# Substitutions in a minibinder against a cyclic nucleotide-binding domain-containing protein

The target is a cyclic nucleotide-binding domain-containing protein from Burkholderiaceae.

Target sequence, possibly a single domain: MQSHAEVPMTMPLRPFIPLHPVEPTDQPKRTSSRCSSCTLRTVCMPQDMTPADFARVDAMICTTRHVKRGETLFRAGDTFNSIYAVRTGSFKTIVMHRDGDEQITGFQIVGEPLGLDGVHTGHHNGDAVALEDSTVCIIPFGQLEQICREVRPMQHHVYQMMGGEIVRESALMLL

Starting binder: NKYVKRIAEVLEELKEVEKKIREVVEEYEKVLKEGKMTKKKQEELQDRQEKLQKEKYKLGDELEELVLKVFKELREKRKKQ

Predicted structure:
């Protein structure tokens, strides 16, 4: 009575997707194997993408970066070029008030984004500091924007991340 | 701020819709593994998934509008400063 590992032949492409790819052994490109086999795929990517759209997004995300404990990933004033997803470790984000007080604006653990503060203005508003030895996926925003214009689920996912950041910052700050 | 409150609500609604989509996919896979899939059952599951996807897209559009309104308010506050 075992249906074996047959792919469901009629799940519509629009509800693309195995929730848990059981044994996908397609030979991905070097960069696509990072996302296609990454345990954080469900956090970093929308779940309702076609395989072709997923391959485009996967090809865009090409590198990870090590960030040592106490090292700054980006600083206030830096030009915004990329957002990041925490792959391992943890970070804090900090802004400096005019009176010199340091304000923590958030903590980010595995699967959470960094750098969204720069999307609107083109520059980072604060520092991101690793709390422990960490790694992040680098997501170049210019390419992400291009994909978002063509892949509606990706655009919605980006706005979900921004909305989550807004809510988190509101919970940490009095307005 | 009413926009921030609604953003939080929409994010929770999205979590619930995504959970329901996962449940539909899991049910589909379970029925297929058990060898009990019929055309009617498959169409029922596909219809449910499509309705949930439409709901997800509607919430996504609303969330985008809310985020843009928050950014507009922030810009206006900075101009008054």
């Amino acid at each position: 009575m075992q249906s074996h590992a047959e792919v469901p032949m009629t799940m519509p492409l629009r509800p693309f997707i195995p929730l848990h790819p059981v044994e996908p052994t397609d030979q991905p490109k070097r960069t696509s194997s990072r996302c296609s086999s990454c345990t954080l795929r469900t956090v970093c990517m929308p779940q309702d993408m076609t395989p072709a759209d997923f391959a485009r997004v996967d090809a865009m995300i090409c590198t990870t970066r090590h960030v040592k404990r106490g090292e700054t990933l980006f600083r206030a004033g830096d030009t915004f070029n990329s957002i990041y997803a925490v792959r391992t470790g943890s970070f804090k984000t900090i802004v400096m008030h005019r009176d010199g007080d340091e304000q923590i604006t958030g903590f980010q653990i595995v699967g959470e984004p960094l750098g969204l503060d720069g999307v609107h203005t083109g520059h980072h508003n604060g520092d991101a500091v690793a709390l422990e030895d960490s790694t992040v996926c680098i997501i170049p925003f210019g390419q992400l924007e291009q994909i978002c214009r063509e892949v509606r689920p990706m655009q919605h996912h980006v706005y979900q991340m921004m909305g989550g950041e807004i809510v988190r910052e509101s919970a940490l700050m009095l307005l | 701020n009413k926009y921030v409150k609604r953003i939080a609500e929409v994010l929770e609604e999205l979590k619930e819709v995504e959970k329901k989509i996962r449940e539909v996919v899991e049910e589909y896979e379970k029925v297929l593994k058990e060898g009990k899939m019929t055309k009617k059952k498959q169409e029922e599951l596909q219809d449910r998934q499509e309705k949930l996807q439409k709901e997800k897209y509607k919430l996504g559009d609303e969330l985008e509008e809310l985020v843009l309104k928050v950014f507009k308010e922030l810009r206006e506050k900075r101009k008054k400063q």

Every structure and binding outcome here is computed rather than measured.

## Round 1: E34D

Q: What does shortening an acidic side chain in the binder's first helix, with E34D, do?

A: Predicted binding is essentially unchanged. Neither glutamate nor aspartate keeps a lasting contact with the target, and the charge is the same. The starting design remains the parent, the best design so far.

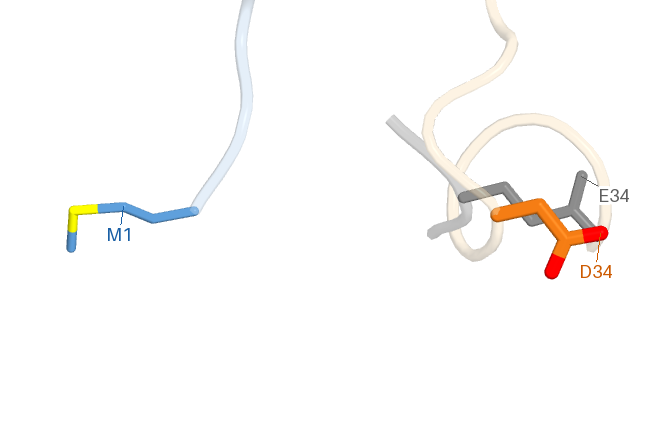
E34D with target M1, showing the old side chain in gray, the new in orange and the target in blue. Here and below, any dashes link polar atoms that lie close in one sampled model; the discussion ignores those that don't recur across predictions.

## Round 2: V70A

Q: How does V70A, in the second helix, compare with the parent?

A: It ranks about the same. Valine rests against target I166, which alanine only grazes. The binder shifts, bringing its V4 to target S170 and its Q49 to target I17, while its V25 leaves target L19. Either valine's contact matters little or the new ones compensate. The parent keeps V70.

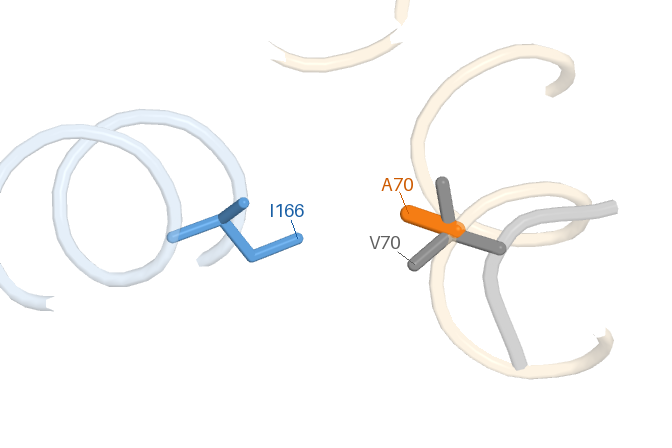
V70A with target I166.

## Round 3: D61N

Q: D61N turns a second-helix carboxylate into an amide of similar size. What follows?

A: Predicted affinity decreases sharply. Aspartate forms a salt bridge with target R152 and a hydrogen bond with target H156, whereas the variant cannot be placed reliably on the target. Asparagine can still hydrogen bond, so the missing negative charge is the likely cause. D61 stays.

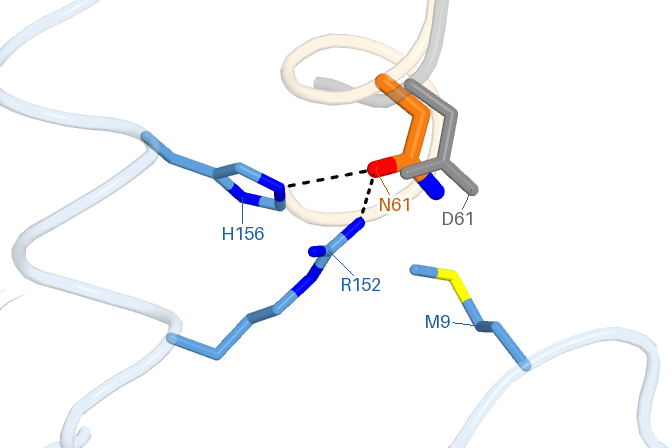
D61N with target M9, R152 and H156.

## Round 4: E34I and K56N

Q: What happens when E34I in the first helix accompanies K56N in the second?

A: The pair ranks far lower and is dropped. In the parent, E34 has no persistent partner, while K56 forms a salt bridge with target D48. Losing that charge pair is a plausible explanation, but the variant's binding geometry is uncertain and neither substitution is tested alone.

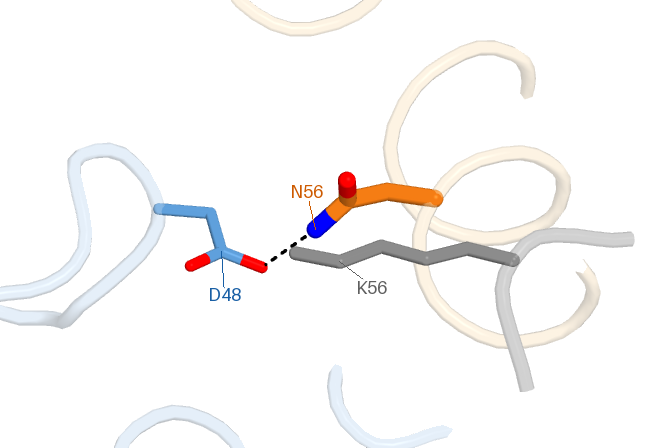
K56N with target D48.

## Round 5: Q53M and L74R

Q: How does the binder fare with Q53M and L74R, both in the second helix?

A: It is predicted to bind more tightly. Binder Q53 only brushes target R14 and D48, whereas the flexible, nonpolar methionine settles against D48. Binder L74 has no lasting contact, but the long, positive arginine forms a salt bridge with target E169. Either substitution or both may be responsible, and both pass into the new parent.

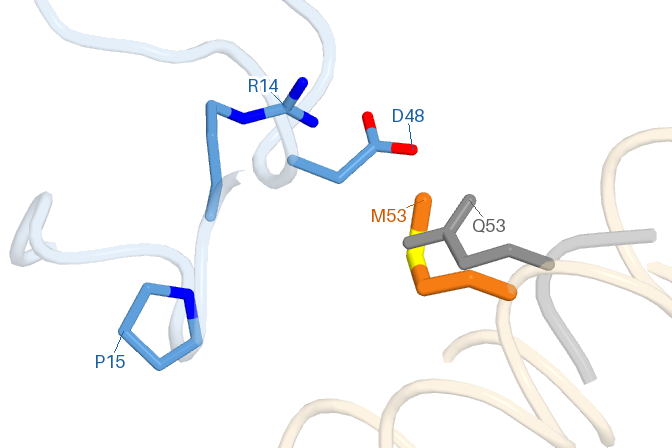
Q53M with target R14, P15 and D48.

## Round 6: K56H and V67A

Q: What is the effect of combining K56H and V67A in the second helix?

A: Predicted binding is reduced, so the parent stands. Histidine offers target D48 a hydrogen bond in place of lysine's salt bridge. Alanine keeps valine's contact with target Y159 but falls short of I166. Elsewhere, binder E64 gains a salt bridge with target R152, while binder E29 and Y57 lose target H20 and P153, respectively. Weaker charge pairing and sparser packing could each contribute.

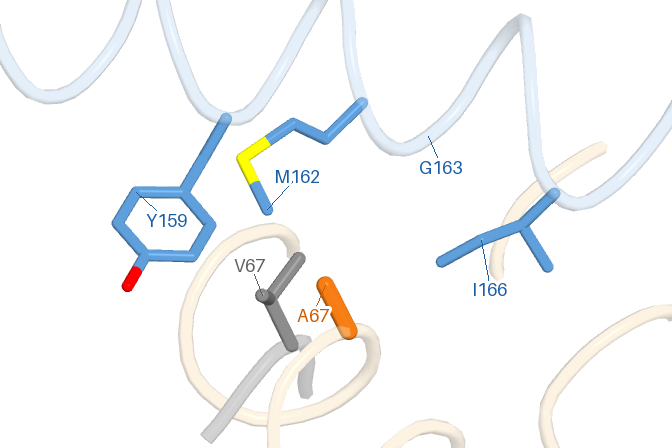
V67A with target Y159, M162, G163 and I166.

## Round 7: E43Q

Q: E43Q removes a negative charge from the second helix. Does it matter?

A: Predicted affinity holds about level. Neither side chain engages the target consistently, so this charge, unlike that of binder D61, appears to have no partner to lose. The substitution is not kept.

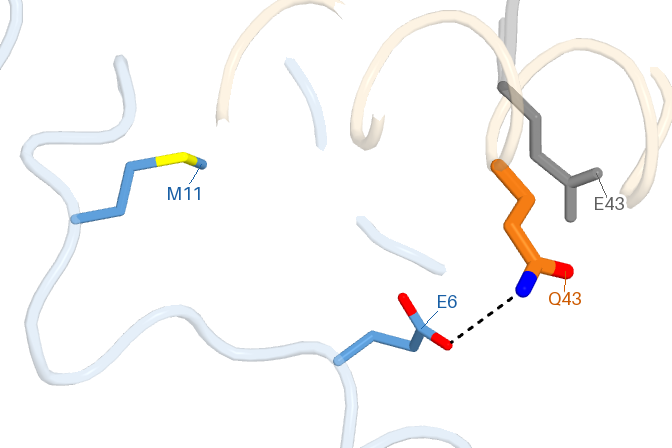
E43Q with target E6 and M11.

## Round 8: F71W

Q: F71W enlarges an aromatic side chain in the second helix. With what result?

A: Predicted affinity increases. Phenylalanine lies against target H120, M162 and I166. Tryptophan keeps H120 and M162, gives up I166 and reaches V119 and Y159. Binder V67 also picks up target M162. The broader ring probably covers this largely nonpolar patch better, outweighing contacts lost by binder E29 and Y57. W71 joins the parent.

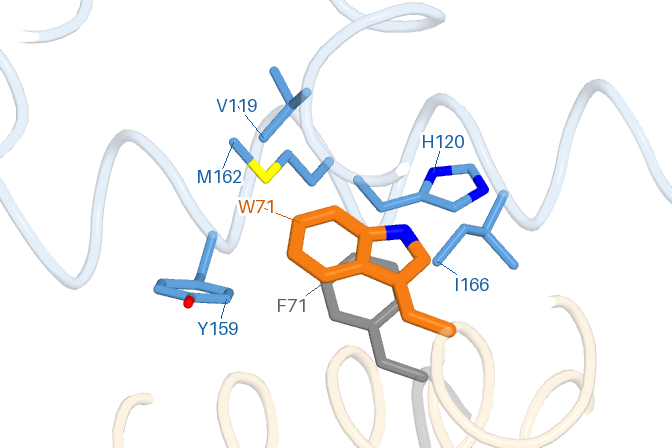
F71W with target V119, H120, Y159, M162 and I166.

## Round 9: E43W

Q: What does a tryptophan do earlier in that helix, as E43W?

A: The variant ranks alongside the parent and is set aside. Glutamate skims target L13 and R14, while tryptophan leans on target V7, P8 and M11. Meanwhile, binder D47 and E50 lose their salt bridges with target R14, which may cancel any benefit from the added packing.

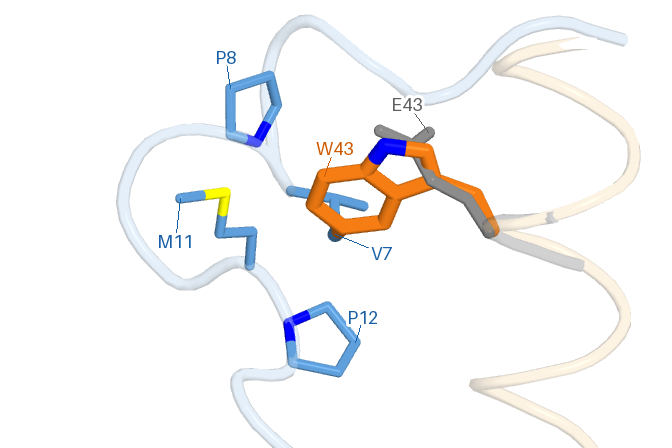
E43W with target V7, P8, M11 and P12, the old binder overlaid on the new pose.

## Round 10: L45F

Q: L45F swaps an aliphatic side chain for an aromatic one in the second helix. How does it rank?

A: It ranks about the same, and L45 stays. Leucine is in marginal contact with target F16, as phenylalanine is with target I17. The binder repositions and trades contacts along this target loop: its I21 gains F16, for example, while its Q46 and D47 lose polar links to R14. The exchanges seem to balance.

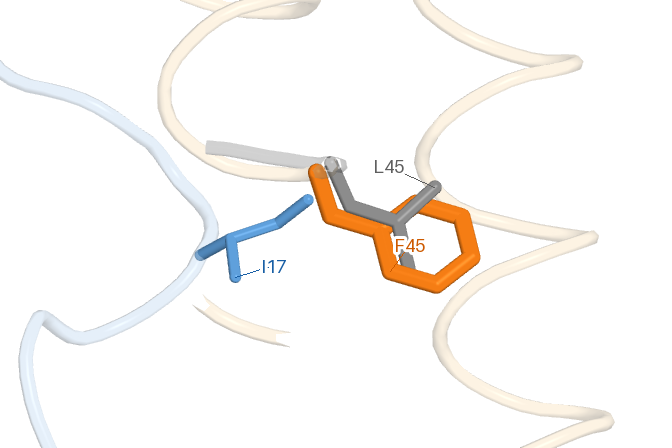
L45F with target I17, the old binder overlaid on the new pose.

## Round 11: L11T

Q: What comes of placing a smaller, polar residue in the first helix with L11T?

A: The substitution is expected to reduce affinity greatly. Leucine sits against target Q160, while threonine holds no lasting contact. Leucine's reach and nonpolar bulk probably help seat this helix, and threonine is also less favorable in helices generally. The parent retains L11.

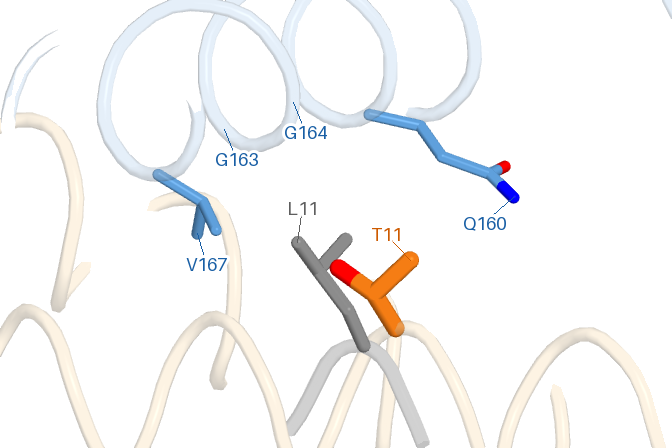
L11T with target Q160, G163, G164 and V167.

## Round 12: E64H and V67L

Q: E64H and V67L lie about a turn apart in the second helix. What is their joint effect?

A: The variant is predicted to bind more weakly and is discarded. Histidine stays against target Y159 and hydrogen bonds to it, replacing glutamate's bond to target Q155. Leucine keeps target Y159 and M162 but loses I166, and binder W71 leaves target Y159. Alanine at position 67 also loses I166, hinting that valine fits best, though a second substitution clouds both comparisons.

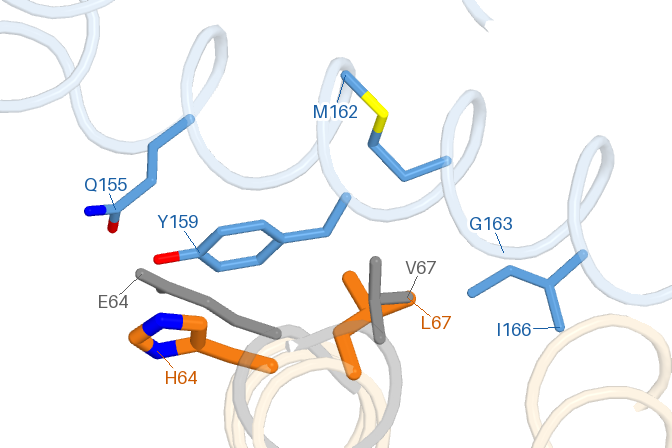
E64H and V67L with target Q155, Y159, M162, G163 and I166.

## Round 13: E18Y

Q: How does the design respond to an aromatic ring in the first helix, introduced by E18Y?

A: It ranks far lower, so E18 remains. Glutamate makes only glancing contact with target Q160, and the variant has no dependable modeled placement. Tyrosine may be too bulky here, but the contacts do not explain the result.

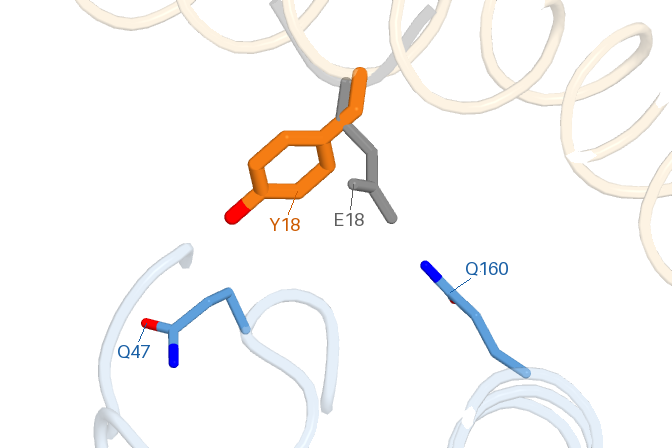
E18Y with target Q47 and Q160, the variant overlaid on the parent's pose.

## Round 14: E64V

Q: E64V replaces a charged second-helix residue with a small nonpolar one. What is the outcome?

A: Predicted binding is improved, and V64 enters the parent. Glutamate hydrogen bonds to target Q155 and rests on Y159, while valine nestles against both without that bond. Binder Y57 gains a hydrogen bond to target D48 and contact with P153, and binder D61 adds a backbone hydrogen bond with target H156. Although binder V67 and W71 lose some packing, a compact side chain may let this stretch of helix sit more snugly.

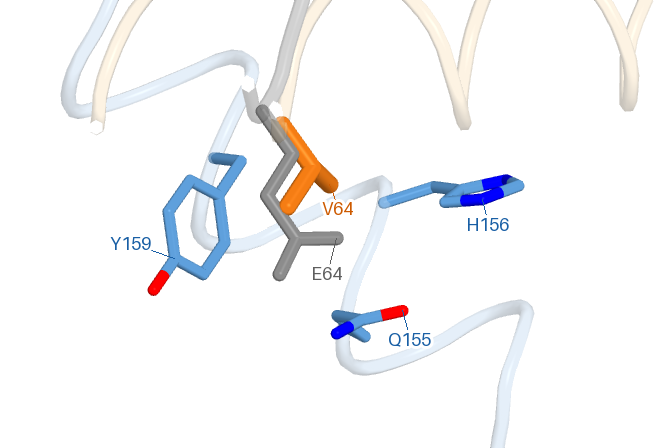
E64V with target Q155, H156 and Y159.

## Round 15: D47R and V70P

Q: What do the second-helix substitutions D47R and V70P do together?

A: Predicted affinity decreases steeply, and neither is adopted. Position 47 has no stable partner before or after. Proline meets target H120 instead of valine's partner I166, and the binder shifts, pulling its M53 off target D48 and its Y57 off target P153. Since alanine is tolerated at position 70, helix distortion by proline is a reasonable suspect, though the charge reversal cannot be excluded.

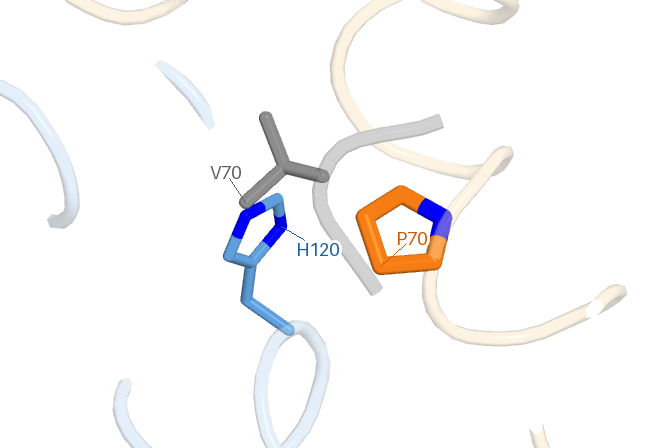
V70P with target H120, the old binder overlaid on the new pose.

## The best design and what the target favors

The best design carries Q53M, E64V, F71W and L74R, and ranks far higher than the start.

Final sequence: NKYVKRIAEVLEELKEVEKKIREVVEEYEKVLKEGKMTKKKQEELQDRQEKLMKEKYKLGDELVELVLKVWKERREKRKKQ

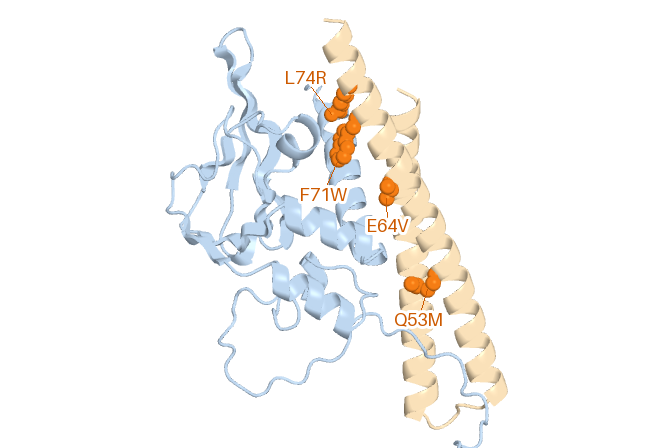
The final complex, with the target pale blue, the binder pale orange and side chains that differ from the start as orange spheres.

The predictions favor nonpolar side chains along the target helix that includes Q155 to V167. These include leucine at binder position 11, valine at 64 and probably valine at 67, with V4, I7, L63 and L68 also in contact but untested. At binder position 71, they favor a broad aromatic ring spanning target V119, H120 and M162.

Around this patch, they favor complementary charges. The clearest case is an acid at binder position 61, facing target R152 and H156. Binder K56 and M53 beside target D48, and binder R74 beside target E169, have support only from paired substitutions.

The changes tried alone at binder positions 34, 43 and 45 bring no predicted gain. The predictions argue against neutralizing binder D61, making position 11 small and polar, or placing tyrosine at 18, and, less certainly, against removing the charge at 56 or putting proline at 70.